The starting design was a 66-residue minibinder that sat against its target, the RepB family plasmid replication initiator protein of Wohlfahrtiimonas chitiniclastica, using mainly one helix and one strand. All structures and binding outcomes here came from computation, and none was measured in an experiment.

Target sequence: MSQTKRQLRTEKAKPFTAVDIIGHENFTMIPIDCLTHAPLLLSPHALRVFMILVSKLRGKKTKKNGATHINTNNGDLSITHKELTENFRINISTKTLTASIKELIDKGFIIKTRQGGKNLCSLYAVTFQVIGDIRENGSTTRKIEDAPTLYPSNKWRQIAINKGLYIHNEKPK

Starting design: MLSKEEIIEKLKIVAEAAADSGLPVIFVIESDGDPDKWAKIYFKFNPQTRPYLLPEDEFIEFELKQ

This is the structural model for those sequences.
Amino acid sequence: MSQTKRQLRTEKAKPFTAVDIIGHENFTMIPIDCLTHAPLLLSPHALRVFMILVSKLRGKKTKKNGATHINTNNGDLSITHKELTENFRINISTKTLTASIKELIDKGFIIKTRQGGKNLCSLYAVTFQVIGDIRENGSTTRKIEDAPTLYPSNKWRQIAINKGLYIHNEKPK
Amino acid sequence: MLSKEEIIEKLKIVAEAAADSGLPVIFVIESDGDPDKWAKIYFKFNPQTRPYLLPEDEFIEFELKQ
């Protein structure tokens, strides 16, 4: 009797939701096809580096003169070997990090928005989101794709299509 | 073409990669309208669970029904 549980008939169980787990934490919107293609197209290390960059996205919707505006830090993302060691559980070499970033750029998942140099880190944007106006990481000058856009480029998608690697979602019947 | 089950399988691979990086994630896919083309990603450190992974149920997206 103690191990057999009658079905509760008087109350419907409340669905389990992400809000029930994490409360009102911040989130990022990402296309489902980007999420399903990243593990197909990227090496394991590049996928991990990509997720770290995505985890740094911040932003909010605002309205300006009746139009919705998304203000985001996309285009001001950084990743350094030091923070991998100190802030994340990733034991990869500097060479492997550099190769992972190059792979992400070559496959169109990110772009470099500022070339680093002496006392200046490189900056990146993910291609699934518009480039925004929130500036972090020192100098606000970006060298590539600094202009706001209405739409994400999603360069990874066109590259995947051109290589015959893009997979559509199943069509409803 | 990717079925719903195949989409979930790919999301689990992404969630595992994120957890391996110390970034536990939850994906939420809503069933209605244009948001069905987008997922919400929540990043949360959970020191109460395994250091690299949340339980599998916590890596799986939920449909918010209305």

The binder's first helix lay across a largely nonpolar target surface that included L35, T36, P39, L47, M51 and I52. Its second strand ran beside the target strand spanning T28 to P31, held by backbone hydrogen bonds from binder K37, A39 and I41. Near the binder's N terminus, L2 hydrogen-bonded through its backbone to target H168 and E170. This design served as the initial running best.

L23F/V28A gave a much worse predicted binder. Binder L23, in the loop after the first helix, had nestled against target I52, S55 and F88, and phenylalanine kept only I52 and F88. Binder V28, in the first strand, had grazed target A18, while alanine made no lasting contact. The binder shifted, gaining a backbone hydrogen bond from K4 to target E170, but its L2, F27 and I29 came away from target T36, L35 and I32, respectively. The ring may have fitted poorly, or the trimmed strand may have supported the fold less well; the trial did not separate the two.

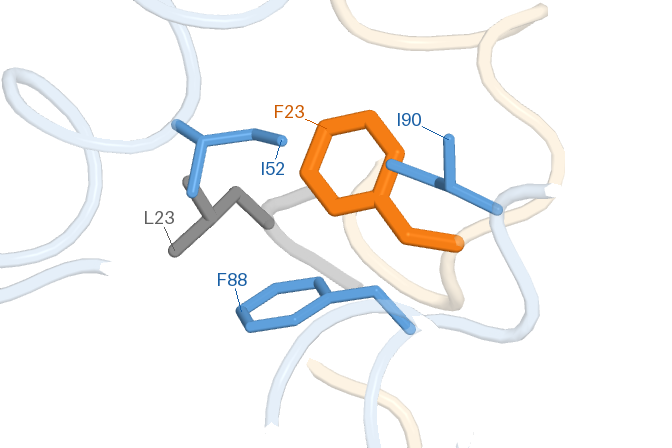
L23F near target I52, F88 and I90, with the old binder laid onto the new pose and, as in every close-up, the old side chain gray, the new one orange and target residues blue. Throughout, dashed lines are the polar contacts of just the one model drawn; the description keeps to bonds found in a majority of the models.

Predicted binding by the G22N variant trailed that of the running best by a wide margin. Binder G22, just past the first helix, had only brushed target R89, and with asparagine the binder could not be placed reliably. Glycine readily adopts backbone angles that strain most other residues, so the turn may have depended on it, or there may have been no room for a side chain.

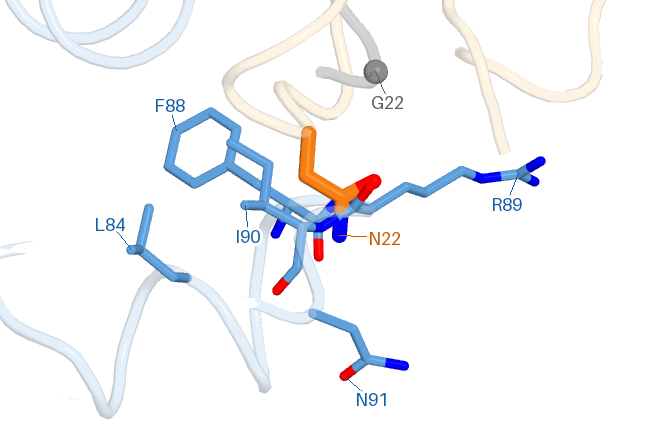
G22N near target F88, R89 and I90, with the variant laid onto the earlier design's pose.

F43Y/F62H against the running best: the predicted advantage went to the running best. Binder F43, in the second strand, had rested on target M51, V54 and S55, whereas tyrosine touched only S55. Binder position 62, in a loop, had no regular target contact with either side chain. A hydroxyl is costly to bury against methionine and valine, which made F43Y the likelier cause, although F62H could have acted through the binder's fold.

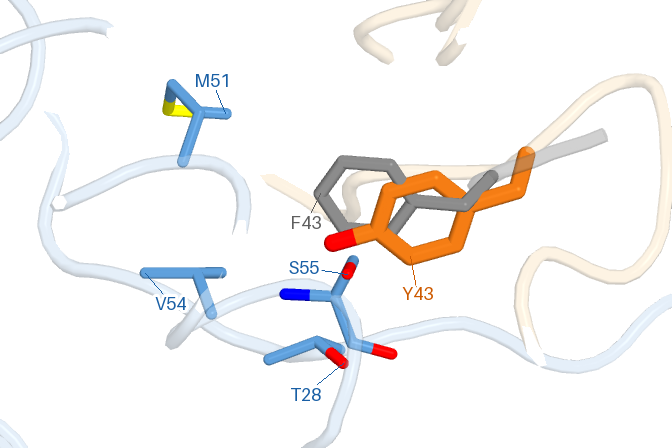
F43Y with target T28, M51, V54 and S55.

For A17Y, the computed binding verdict was strongly unfavorable. Binder A17, in the first helix, had set its methyl group against target L47, and the tyrosine variant yielded no trustworthy pose. Alanine lets a helix lie close to its partner, and a large ring probably interfered with that approach.

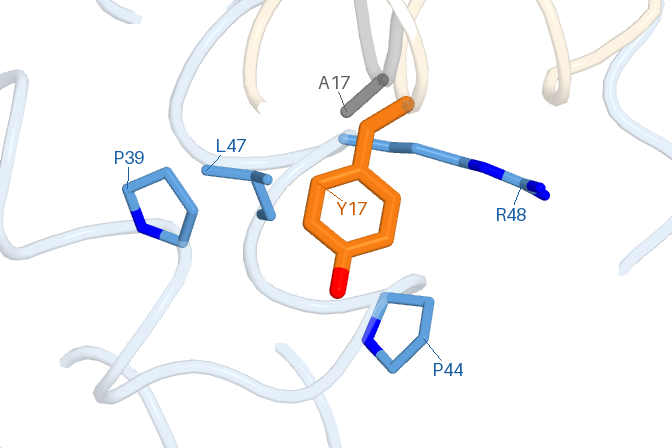
A17Y with target P39, P44, L47 and R48.

K10Y/V14I produced a far worse binder in the prediction. Both positions were on the target-facing side of the binder's first helix, where K10 had lain along target T36, P39 and L40, and V14 had fitted among target L35, P39 and M51. The variant's placement was too uncertain for new contacts to be read. Two bulkier side chains a turn apart may have crowded the surface around target P39, but neither could be blamed individually.

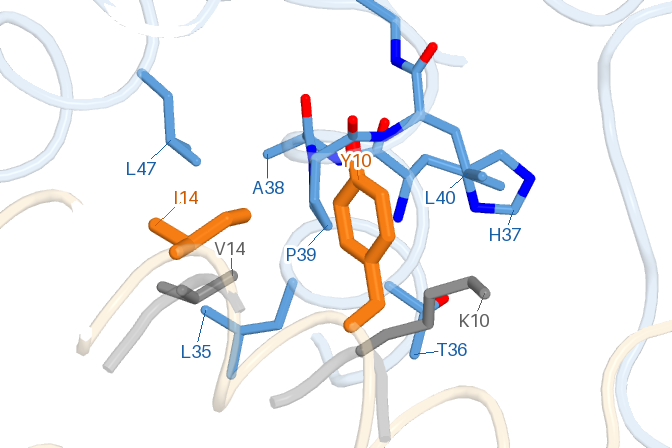
K10Y/V14I near target L35, T36, P39 and L40, with the variant laid onto the earlier design's pose.

Binding by the S21V variant was predicted to surpass that of the running best. Binder S21, at the end of the first helix, had touched target I52 and I90. Valine kept both, reached target R48 and formed a backbone hydrogen bond with target R89. As the pose adjusted, binder P35 met target E170 and binder D36 formed a salt bridge with target K171. Replacing a hydroxyl with a nonpolar group plausibly suited a site lined by two isoleucines. S21V was carried forward into the running best.

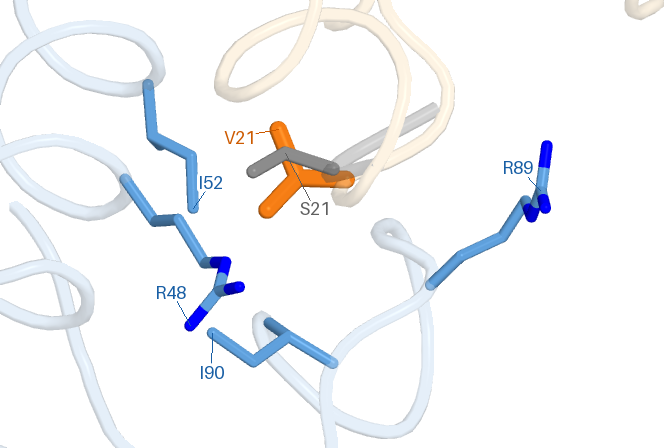
S21V with target R48, I52, R89 and I90.

Between I41V and the running best, predicted binding was about a tie. In the binder's second strand, valine retained both the backbone hydrogen bond to target T28 and the contact with target I30. Both residues are branched, nonpolar and comfortable in strands, and isoleucine's extra carbon apparently added little. The running best kept I41.

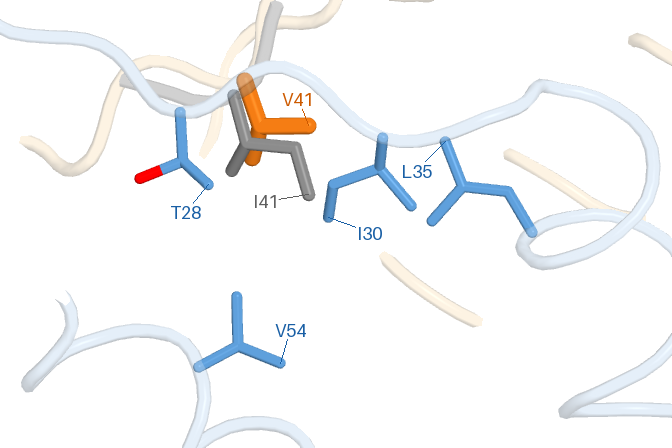
I41V with target T28, I30, L35 and V54.

For I7K/A17F, the modelled verdict on binding was heavily unfavorable. Binder I7, early in the first helix, had touched target T36 and N169, and lysine held only T36. Phenylalanine at binder position 17 added target P44 and R48 to the existing L47 contact, but the binder moved and its P35 lost touch with target N169, E170 and K171. Taken with A17Y, this suggested that a ring at 17 displaced the helix even while touching more of the target. The new charge at position 7 may also have contributed.

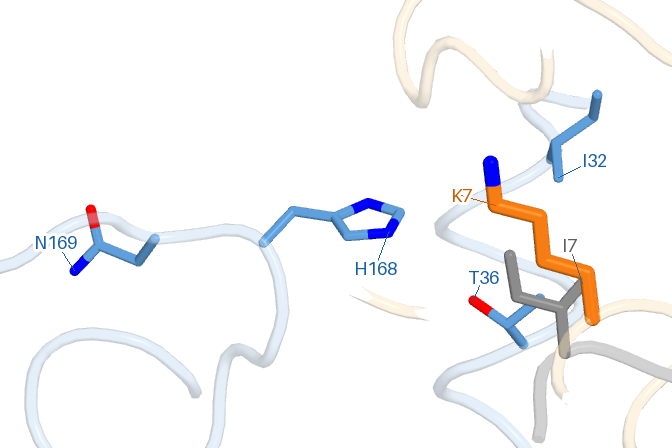
I7K with target I32, T36, H168 and N169.

A39F/Q48M gave a worse predicted binder. Binder A39 had paired its backbone with target I30; phenylalanine lost that hydrogen bond and leaned on target I32 instead. Binder loop position 48 made no persistent target contact before or after. In the altered pose, binder I7, V28 and E30 found target I32, I21 and T17, respectively, while binder F27, I29 and P35 left target L35, I32 and N169. The ring probably disturbed the strand pairing, though it was not tested apart from Q48M.

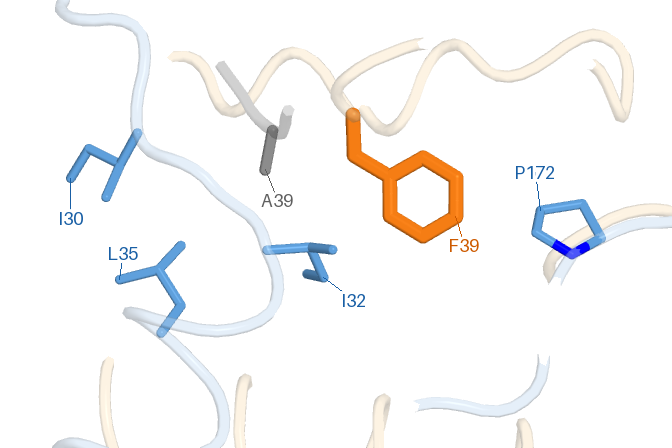
A39F with target I30, I32, L35 and P172.

Computed binding by the I13V variant resembled that of the running best. Binder I13, in the first helix, had touched target P39, and valine still did so despite a change in pose. The smaller nonpolar side chain seemed sufficient for this contact, but offered no gain and was not kept.

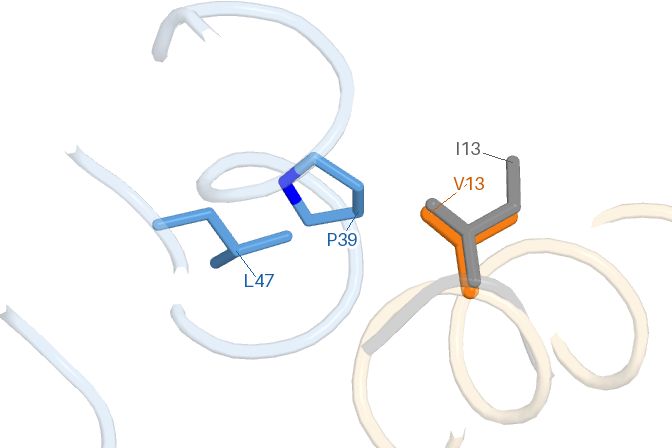
I13V with target P39 and L47.

E30P/F59L against the running best: the variant had the predicted advantage. Binder E30, in the first strand, had made no sustained target contact, whereas proline settled against target I32 as the pose shifted. Binder position 59, in the third strand, had no stable contact as either phenylalanine or leucine. Proline's nonpolar ring was a plausible partner for isoleucine and may have stiffened the backbone, but F59L could also have helped by changing the binder's internal packing. Both mutations joined S21V in the running best.

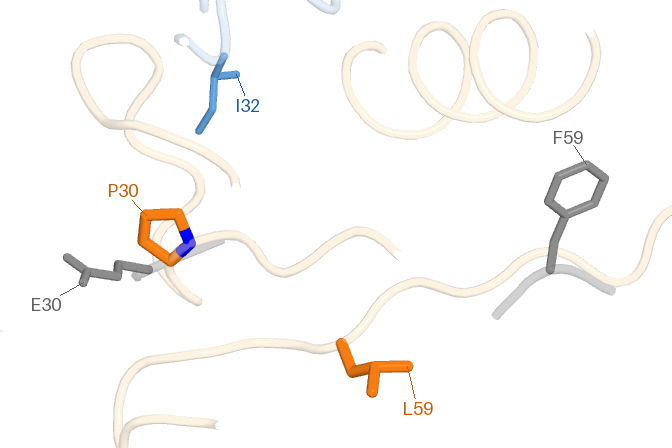
E30P/F59L with target I32, the old binder laid onto the new pose.

For K10L, the predicted binding verdict was neutral. The pose moved, yet leucine in the binder's first helix touched the same target residues as lysine: T36, P39 and L40. This suggested that lysine had served mostly through its hydrocarbon stem, with little need for its charge. The running best retained K10.

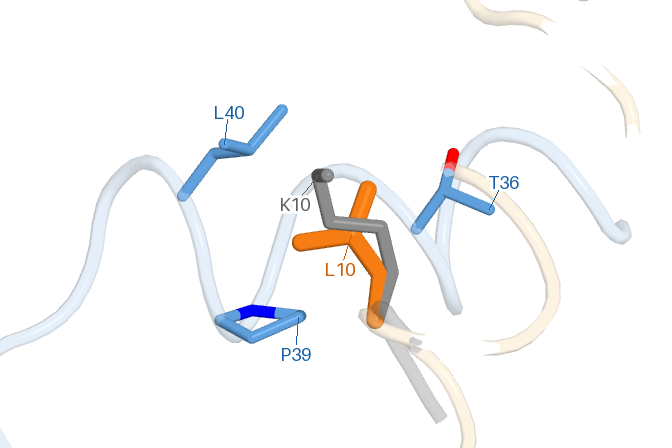
K10L with target T36, P39 and L40, the old binder laid onto the new pose.

D34F made essentially no change to predicted binding. Binder D34, in the loop between the first two strands, had touched target P172, and phenylalanine did the same. Aromatic rings often stack well on proline, but this one found no additional partner, and it was not adopted.

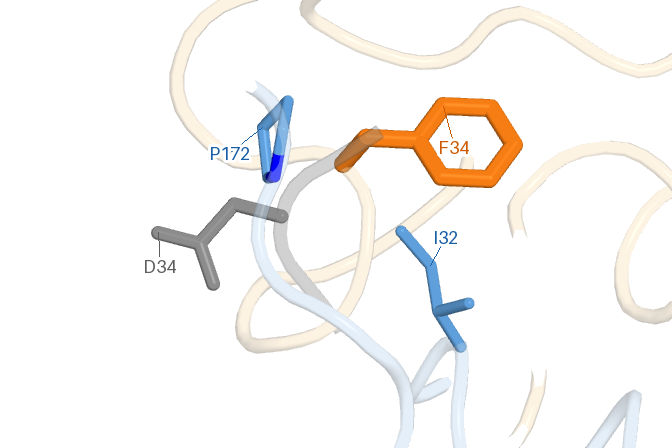
D34F with target I32 and P172, the old binder laid onto the new pose.

Binding by the A39S variant was computed to trail that of the running best. Serine in the binder's second strand preserved the backbone hydrogen bond to target I30, and although the pose shifted, the contacts did not explain the decline. A hydroxyl may have been unwelcome near target I30, I32 and L35. Together with A39F, the result pointed to a site suited to a side chain that was both small and nonpolar.

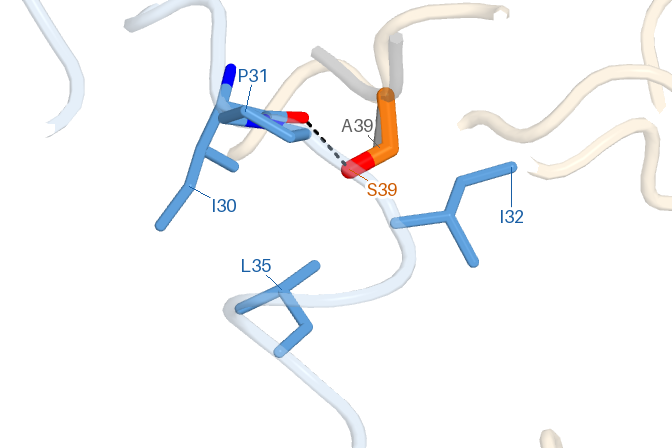
A39S with target I30, P31, I32 and L35.

K10R and the running best came out roughly level in predicted binding. Arginine in the binder's first helix kept target T36 and P39 but let go of L40, while the shifted pose brought binder I41 against target L35. Like lysine and leucine, arginine offered an aliphatic stretch to lay along this surface, which may explain why the three fared alike. The running best was unchanged.

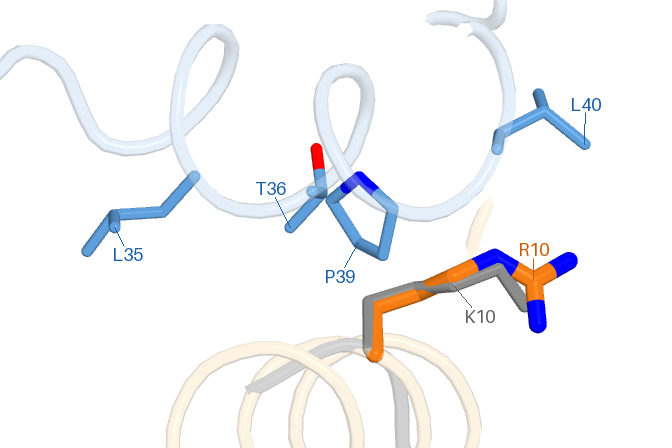
K10R with target L35, T36, P39 and L40, the old binder laid onto the new pose.

For F45L, the modelled binding verdict was neutral. Binder F45, in the loop after the second strand, had only skimmed target S55. In a shifted pose, leucine made similarly faint contact with target N26. The position appeared too peripheral for this nonpolar exchange to matter, and F45 stayed.

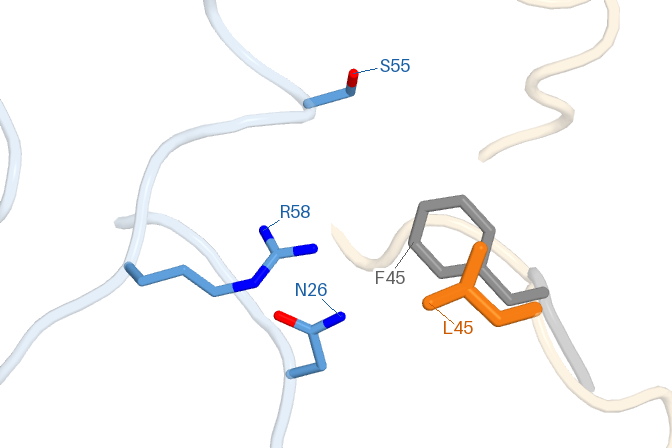
F45L with target N26, S55 and R58.

V21F left predicted binding about where it was. Binder V21 had by then been in contact with target R48, I52, F88 and I90, and phenylalanine kept all but R48. The binder moved, and its L23 lost contact with target S55. The end of the helix seemed able to accommodate a ring, with nonpolar character mattering more than size. Valine was retained.

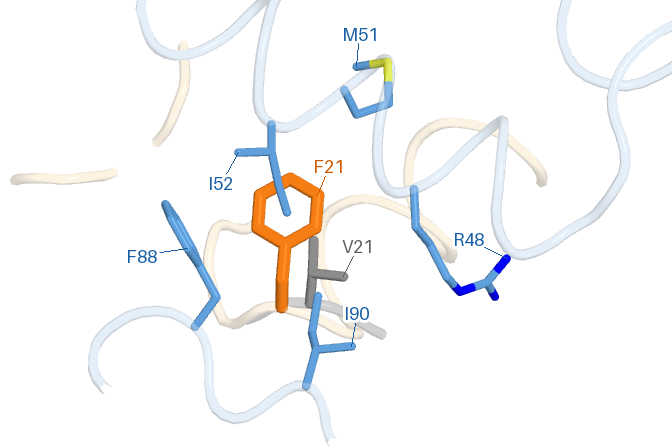
V21F with target R48, M51, I52, F88 and I90.

The best design overall was S21V/E30P/F59L. It was predicted to bind far better than the starting design, and its interface was modelled with confidence.

Final design: MLSKEEIIEKLKIVAEAAADVGLPVIFVIPSDGDPDKWAKIYFKFNPQTRPYLLPEDELIEFELKQ

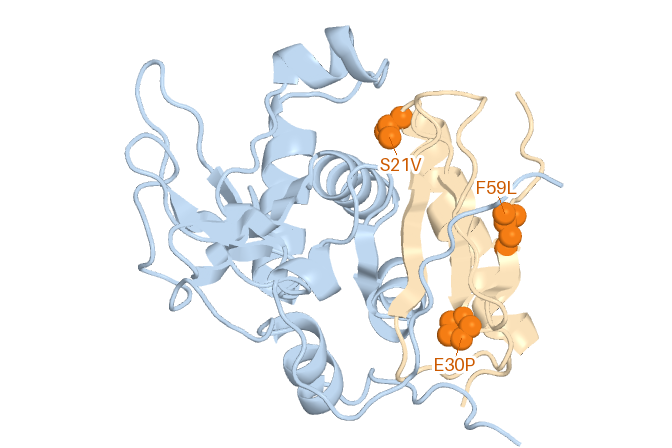
The whole final complex, with the target pale blue, the binder pale orange and the side chains that differ from the start as orange spheres.

The predictions favored a close-lying, mostly nonpolar helix face, with binder I7, L11, V14, A17 and A18 covering target L35, T36, P39, L47 and M51. Position 17 did best as alanine, and position 21 called for a nonpolar side chain, valine or phenylalanine, against target I52, F88 and I90. Binder position 10 accepted lysine, arginine or leucine, and position 13 isoleucine or valine. Beyond the helix, the favored design kept G22 in the turn and L23 against target I52, S55 and F88.

The predictions also favored intact backbone pairing with the target's T28 to I32 stretch, with alanine at binder 39 and isoleucine or valine at 41. Binder F43 covered target M51 and V54, and P30, introduced together with F59L, rested on target I32. At the rim, the final design had salt bridges from binder D20 to target R48 and from binder D36 to target K171, although neither residue was varied. The changes to avoid, by these predictions, were rings at binder 17, asparagine at 22, and polar or probably bulky side chains at 39. L23F, F43Y, I7K, V14I and K10Y also warranted caution, though each was tried only alongside another mutation.